Student: A histidine sits midway along a strand of our target, a surface-adhesin protein E-like domain-containing protein from Betaproteobacteria. How does the minibinder meet it?

The target is MLGIAVCLLAAPGWANGPWEVVLETPAEVVAVDRSSLRRDTHRVSFRERRSLRGGQLDAYSQRPLREVLVKRVIDCRTRRIATLSNAVFSNDDALVEHRAVHLSDAVWKSVRQDDPVFRQVCGGS

The starting binder is MDEELVDKIDEYIEKLREELEKNPGEKIVVPIPTSKGIYEVEFSYQKDEDDGENYYRTRSRRRKKEN

Folding the sequences together gives this model.
Amino acid sequence: MLGIAVCLLAAPGWANGPWEVVLETPAEVVAVDRSSLRRDTHRVSFRERRSLRGGQLDAYSQRPLREVLVKRVIDCRTRRIATLSNAVFSNDDALVEHRAVHLSDAVWKSVRQDDPVFRQVCGGS
Amino acid sequence: MDEELVDKIDEYIEKLREELEKNPGEKIVVPIPTSKGIYEVEFSYQKDEDDGENYYRTRSRRRKKEN
């Protein structure tokens, strides 16, 4: 335990910055950027970061994959999620791949009620 | 992770959307300056009925200095 005089208890959200970790496994850490949340009726768009811990390599460039920045939208009423874009980064923060779709072309998938991303995005009222 | 580059790419997609969609498969190259250097960024709209995917594809490379 750090000394009391040195540690002010960190206020939630301020001390942690905008990225909140919602899932941590040996393979990856998943975080949601709470400052990116944008609500439009039942839909919430947001940024998700996946920090990869494994030695996965990009098949084309053979560079190790480090992080994926994902832009997503969840329909909180129907529990559907779509991916609007993803950006894959290698070491040295190099962008190795990026794709985006218009919302009208997005593929919507079901999300479980107990999904940690769903709970973070739709449960924070 | 280079969030600056991704944010700029997304801005250009919105600016270029109509041009890209008019000519699927055609490439537009834009030099994008960032704090880490200038990136040559290639934008295209992929409309592939065989795979059933319509998407904006971006490829980027940092401009390499010659010695």
């Amino acid at each position: 335990m750090l000394g009391i005089a040195v540690c002010l208890l960190a206020a939630p959200g301020w001390a942690n910055g905008p990225w909140e970790v919602v899932l941590e496994t040996p393979a990856e850490v998943v975080a949601v950027d709470r400052s990116s949340l944008r609500r439009d009726t039942h839909r919430v768009s947001f940024r998700e970061r996946r920090s990869l811990r494994g030695g996965q390599l990009d098949a084309y460039s053979q560079r190790p994959l480090r992080e994926v920045l994902v832009k997503r939208v969840i329909d909180c009423r129907t529990r559907r999620i779509a991916t609007l874009s993803n950006a894959v980064f290698s070491n040295d923060d190099a962008l190795v791949e990026h794709r985006a779709v218009h919302l009208s072309d997005a593929v919507w998938k079901s999300v479980r009620q107990d999904d940690p991303v769903f709970r973070q995005v739709c449960g924070g009222s | 992770m280079d969030e600056e580059l991704v944010d700029k790419i997304d801005e250009y997609i919105e600016k270029l959307r109509e041009e890209l969609e008019k000519n699927p498969g055609e490439k537009i190259v834009v030099p994008i300056p960032t704090s880490k250097g200038i990136y040559e960024v290639e934008f295209s709209y992929q409309k592939d009925e065989d795979d059933g995917e319509n998407y904006y594809r971006t490829r980027s490379r940092r401009r390499k200095k010659e010695n």

Tutor: That is H98. The binder's third strand pairs with the target backbone there and at A100, while its helix lies across target L69, F89 and H98. The structures and binding changes discussed here all come from computer prediction rather than laboratory measurement.

Student: Round one makes the binder replacements I13→M and Y56→K. What do the old residues touch, and what happens?

Tutor: I13, in the helix, grazes target H98 and A100. Y56, in the third strand, pairs its backbone with A100 and rests against A100 and V101. The change is predicted to diminish binding sharply. No reliable pose emerges, and the blame cannot be divided.

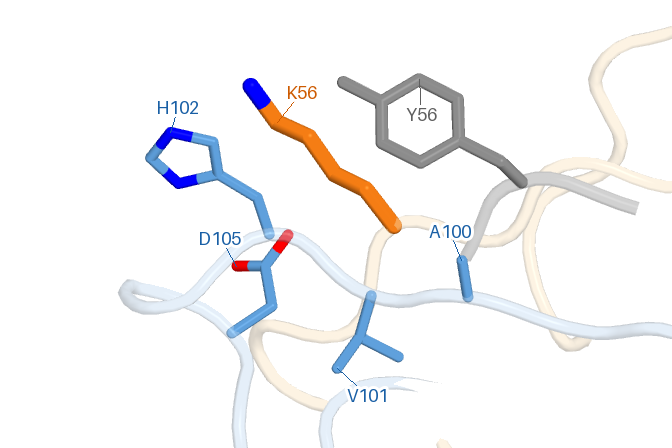
Y56→K laid onto the earlier pose, with the old side chain gray, the new orange, and target A100, V101, H102 and D105 blue. The close-ups each come from a single predicted structure, whose polar contacts are dashed; the text follows the consensus of the predictions, so the two can differ.

Student: What about Y56→L with T58→N?

Tutor: T58, along the same strand as Y56, hydrogen-bonds to target H98 through backbone and side chain. This pair is predicted to diminish binding. Its placement is uncertain, perhaps because both replacements disturb the pairing strand.

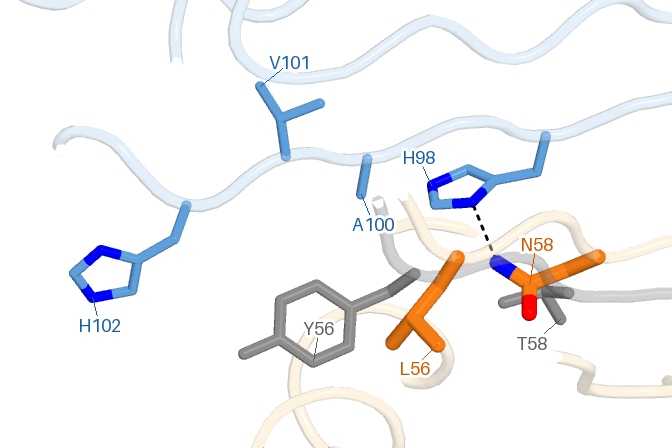
Y56→L and T58→N beside target H98, A100, V101 and H102.

Student: And R17→Q with Y56→A?

Tutor: Helix residue R17 hydrogen-bonds to target H102, just beyond Y56's partners. Binding is predicted to diminish. Q17 still touches H102, but the strand slips: A56 pairs with target H98, displacing T58, and binder N54 pairs with A100. The ring may help keep the strands aligned.

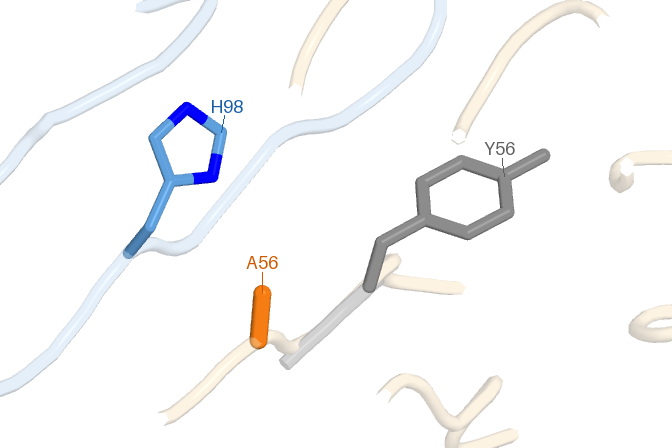
Y56→A near target H98, with the old binder laid onto the new pose.

Student: What does E3→Q do?

Tutor: E3, early in the helix, brushes target W19, R47 and L69. Predicted binding is essentially unchanged, so the starting design remains the current lead. Q3 settles against L69, and the charge seems dispensable.

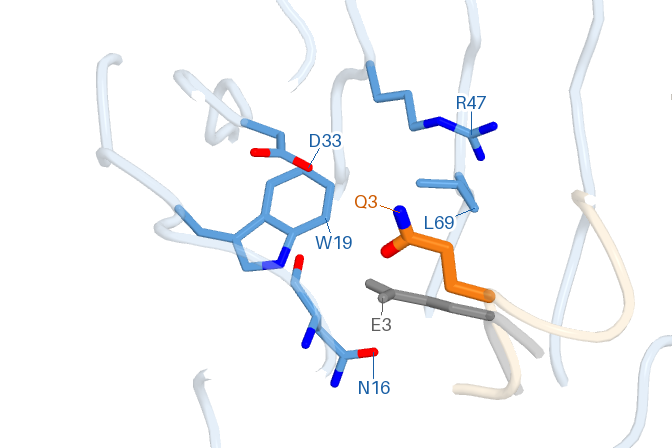
E3→Q among target W19, D33, R47 and L69.

Student: How about Y55→W with Y56→L?

Tutor: Y55 lies against target R99, and Y56 against A100 and V101. Together the replacements are predicted to diminish binding. There is no dependable pose to explain why, though position 56 again loses its ring.

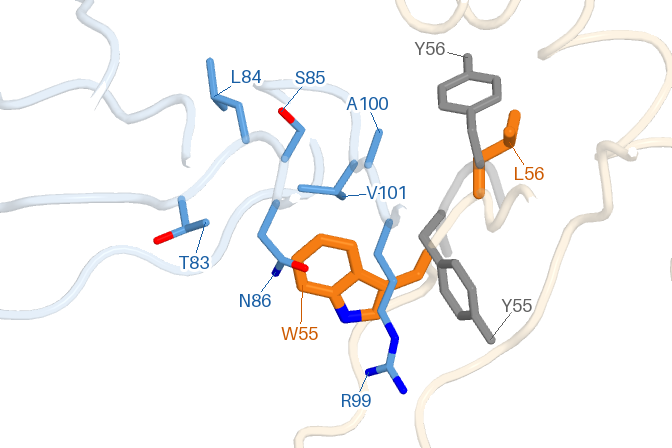
Y55→W and Y56→L near target S85, R99, A100 and V101.

Student: Round six combines D10→N and Y45→W. What follows?

Tutor: D10, in the helix, forms a salt bridge with target K71 and a hydrogen bond with H98. Y45, in the second strand, hydrogen-bonds to target D105. The prediction is diminished binding. Neutral N10 keeps the H98 bond without the bridge, and W45 only skims D105. Either loss could be responsible.

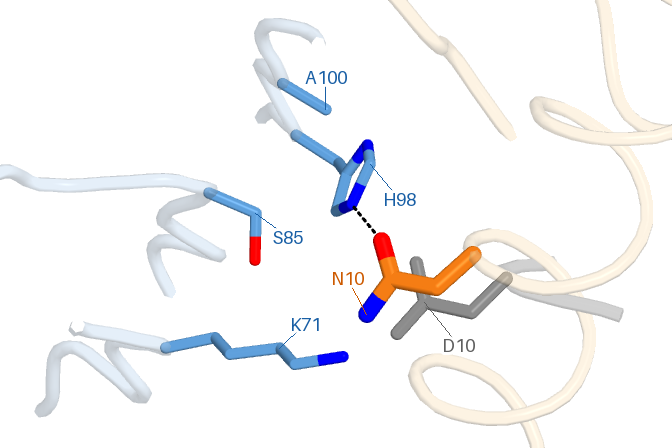
D10→N beside target K71, S85, H98 and A100.

Student: And Y56→Q alone?

Tutor: This isolates the ring lying on target A100 and V101, and is predicted to diminish binding greatly. The binder finds no convincing placement. Glutamine offers the same backbone, so the tyrosine side chain apparently matters.

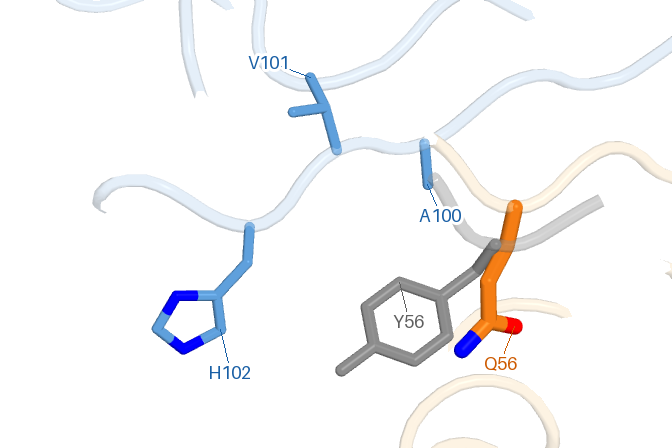
Y56→Q with target A100, V101 and H102.

Student: What of E3→P with Y56→R?

Tutor: E3 has only glancing contacts, whereas Y56 covers target A100 and V101. Binding is predicted to diminish steeply, with no trustworthy pose. Proline may disturb the helix, and flexible, charged arginine probably substitutes poorly for the ring.

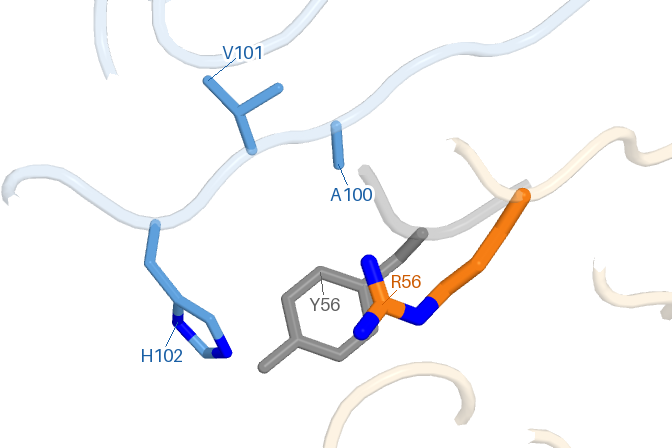
Y56→R with target A100, V101 and H102.

Student: And Y56→F with S60→A?

Tutor: Y56 sits on target A100 and V101, while S60, farther along the strand, grazes L95. The pair is predicted to boost binding and becomes the current lead. F56 keeps the backbone pairing and packing with A100, A60 still grazes L95, and binder R57 gains a salt bridge to target E97. The tyrosine hydroxyl looks unnecessary, although neither replacement can take sole credit.

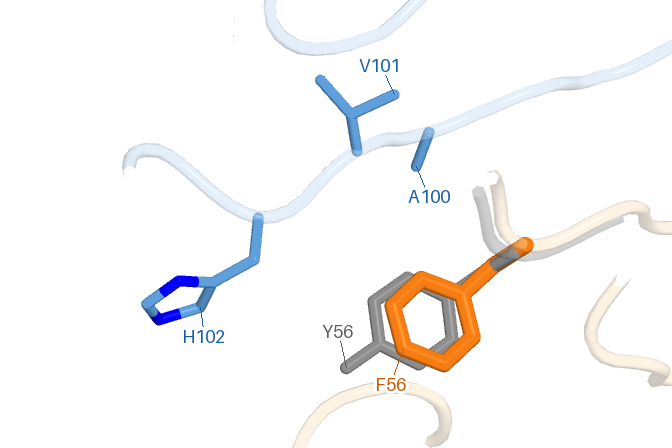
Y56→F with target A100, V101 and H102.

Student: What happens with D10→W?

Tutor: Replacing the aspartate that bonds to target K71 and H98 is predicted to diminish binding severely. W10 presses against target K71, S85 and A100, but both polar links disappear, as does binder T58's side-chain bond to H98. Bulk seems a poor trade for a matched charge.

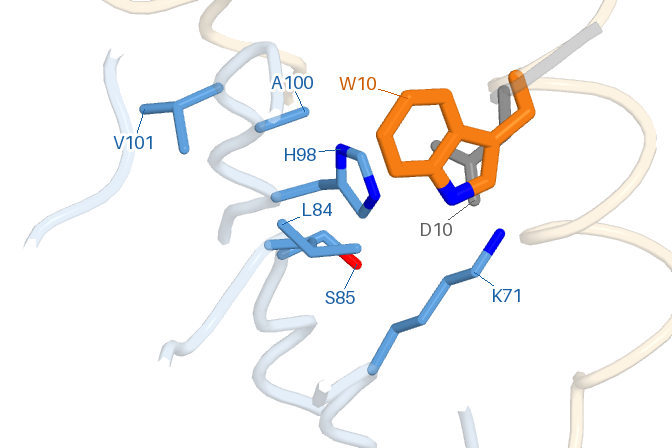
D10→W among target K71, S85, H98 and A100.

Student: And F56→L?

Tutor: F56 pairs with target A100 and leans on it. Leucine is predicted to diminish binding sharply. The backbone bond survives, but the packing goes, along with binder R17's hydrogen bond to H102, T58's side-chain bond to H98 and R57's bridge to E97. Hydrophobicity alone appears insufficient, which points to the flat aromatic shape.

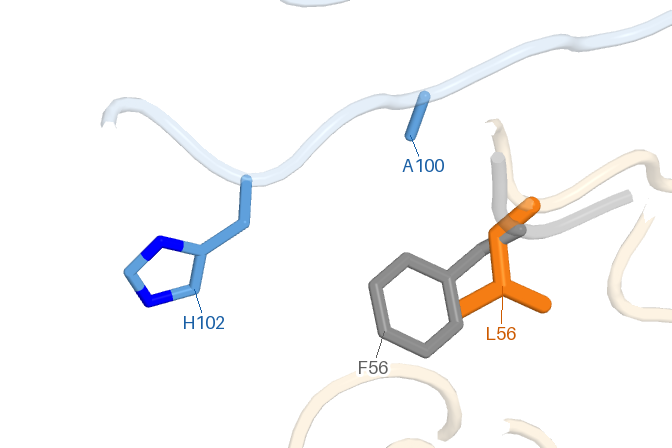
F56→L beside target A100 and H102.

Student: Round twelve is M1→A. How does it fare?

Tutor: In the current lead, M1, in the loop before the helix, touches target F89. The replacement is predicted to boost binding greatly and is carried forward. A1 nestles against target L69 and F89, its backbone hydrogen-bonding to E67 and D93. A small side chain plausibly lets the chain's end seat more snugly.

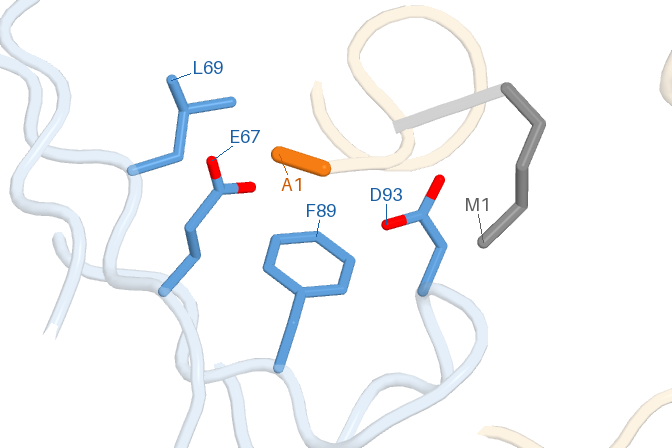
M1→A near target E67, L69, F89 and D93, with the old binder laid onto the new pose.

Student: What about I13→A?

Tutor: I13 makes only light contact with target H98 and A100. Binding is predicted to diminish a great deal. A13 has no lasting target contact, and binder R57 loses target E97. So faint an original contact hardly explains the drop; isoleucine may brace the binder's helix against its own strands.

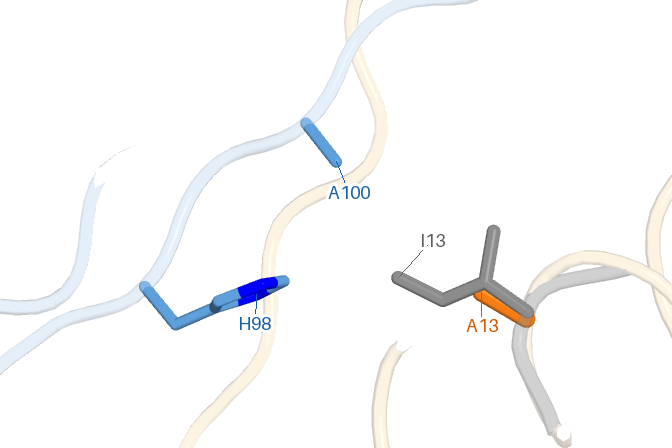
I13→A beside target H98 and A100.

Student: And D10→F with I13→R?

Tutor: D10 bonds to target K71 and H98, with I13 a helical turn away, skimming H98 and A100. This combination is predicted to diminish binding heavily, and no credible pose remains. Removing an acid and adding a positive charge near K71 could both hurt.

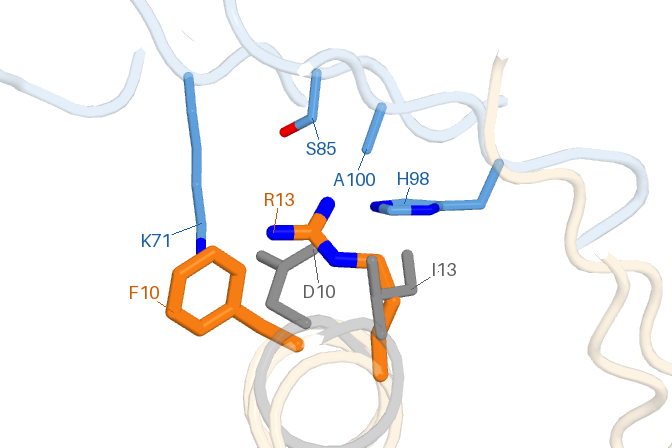
D10→F and I13→R near target K71, S85, H98 and A100.

Student: What comes of A1→L with R17→W?

Tutor: A1 engages target E67, L69, F89 and D93, and R17 now rests on H102. The prediction is sharply diminished binding. W17 still meets H102, but L1 has no stable contact, suggesting that branched leucine fits poorly where alanine sits.

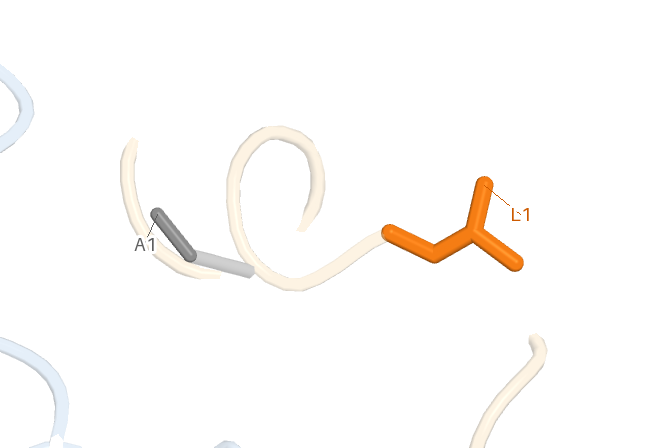
A1→L, with the old binder laid onto the new pose.

Student: And Y55→F with R59→L?

Tutor: Both are on the third strand, with Y55 against target R99 and R59 salt-bridged to target E97. These replacements are predicted to boost binding, and both join the current lead. F55 retains R99, while L59 lies against E97. Binder R57 already bridges to E97, so R59's charge may be redundant, but the two effects cannot be separated.

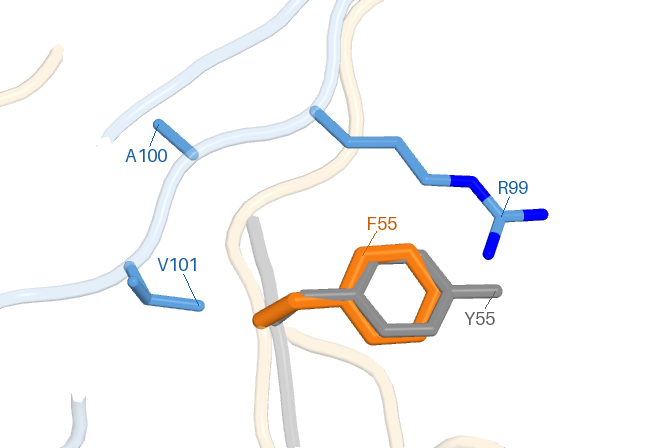
Y55→F beside target R99, A100 and V101.

Student: How about E3→I with Y39→F?

Tutor: E3 now hydrogen-bonds to target W19, touches L69 and sits near the similarly charged D33. Y39, in the second strand, has no regular target partner. Predicted binding holds about level, and neither replacement is kept. I3 merely brushes W19, R47 and L69, and F39 stays clear. Lost contacts and relieved repulsion may cancel.

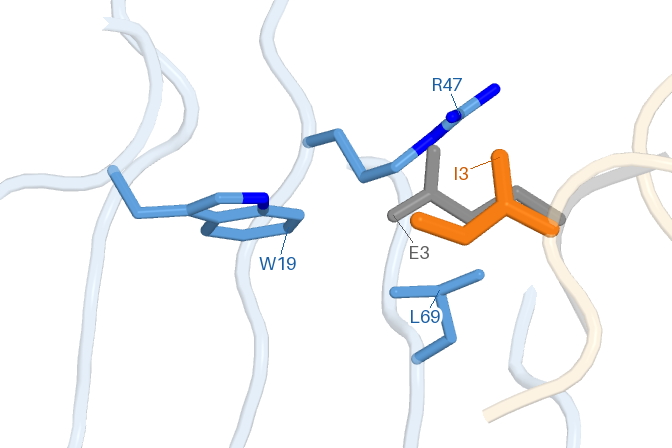
E3→I near target W19, R47 and L69.

Student: What about A1→G with L5→Q?

Tutor: A1 tucks against target L69 and F89 while bonding to E67 and D93, and helix residue L5 meets target L95. The pair is predicted to diminish binding. G1 loses its hold, and Q5 shifts to F89. Glycine may be too small or flexible, though losing leucine's nonpolar contact could also matter.

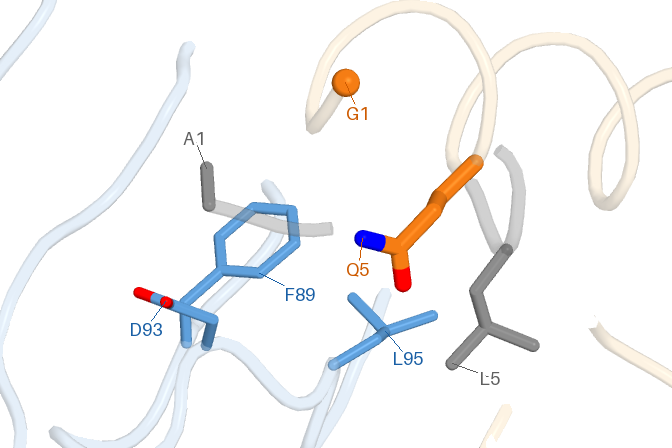
A1→G and L5→Q near target F89, D93 and L95, with the old binder laid onto the new pose.

Student: And Y39→F with N54→W?

Tutor: Y39 is off the interface, and N54, in the third strand, just reaches target V101. Binding is predicted to stay much the same, so the current lead stands. F39 gains no partner and W54 only grazes V101, suggesting that the added bulk goes unused.

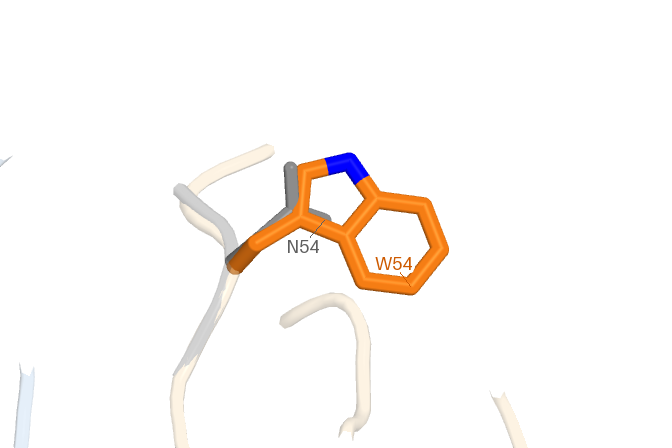
N54→W on the binder.

Student: Which design comes out best overall?

Tutor: The one from round sixteen, carrying M1→A, Y55→F, Y56→F, R59→L and S60→A. Together they are predicted to boost binding greatly over the start, with a confidently modelled interface.

Its sequence is ADEELVDKIDEYIEKLREELEKNPGEKIVVPIPTSKGIYEVEFSYQKDEDDGENFFRTLARRRKKEN

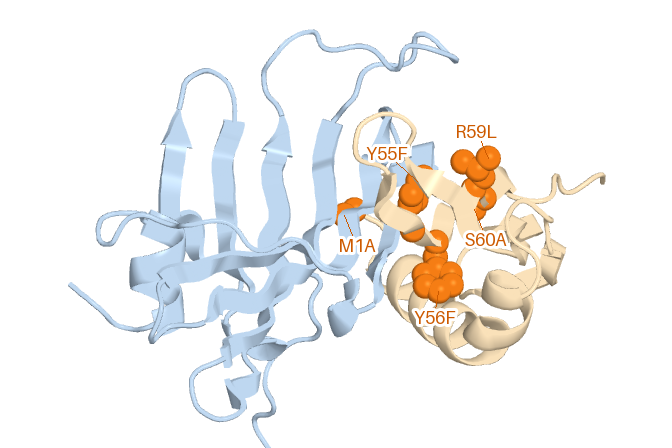
The final complex, with the target pale blue, the binder pale orange and side chains that differ from the start as orange spheres.

Student: So what does this target want from a binder?

Tutor: The predictions favor a strand paired with target H98 and A100 through binder T58 and an aromatic residue at 56. Alongside, F55 meets target R99, while R57 and L59 meet E97, though their separate contributions are untested.

In the helix, they favor aspartate at 10 facing target K71 and isoleucine at 13. Binder D7 bridges to target R47, and nonpolar L5, V6 and I9 cover target L95, L69, F89 and H98. At position 1, alanine fares best of the residues tried, with its backbone reaching target E67 and D93.

Binder positions 3, 39 and 54 tolerate some change. What the predictions discourage is losing the ring at 56, removing the acid at 10, shrinking 13 and, less certainly, putting leucine or glycine at 1.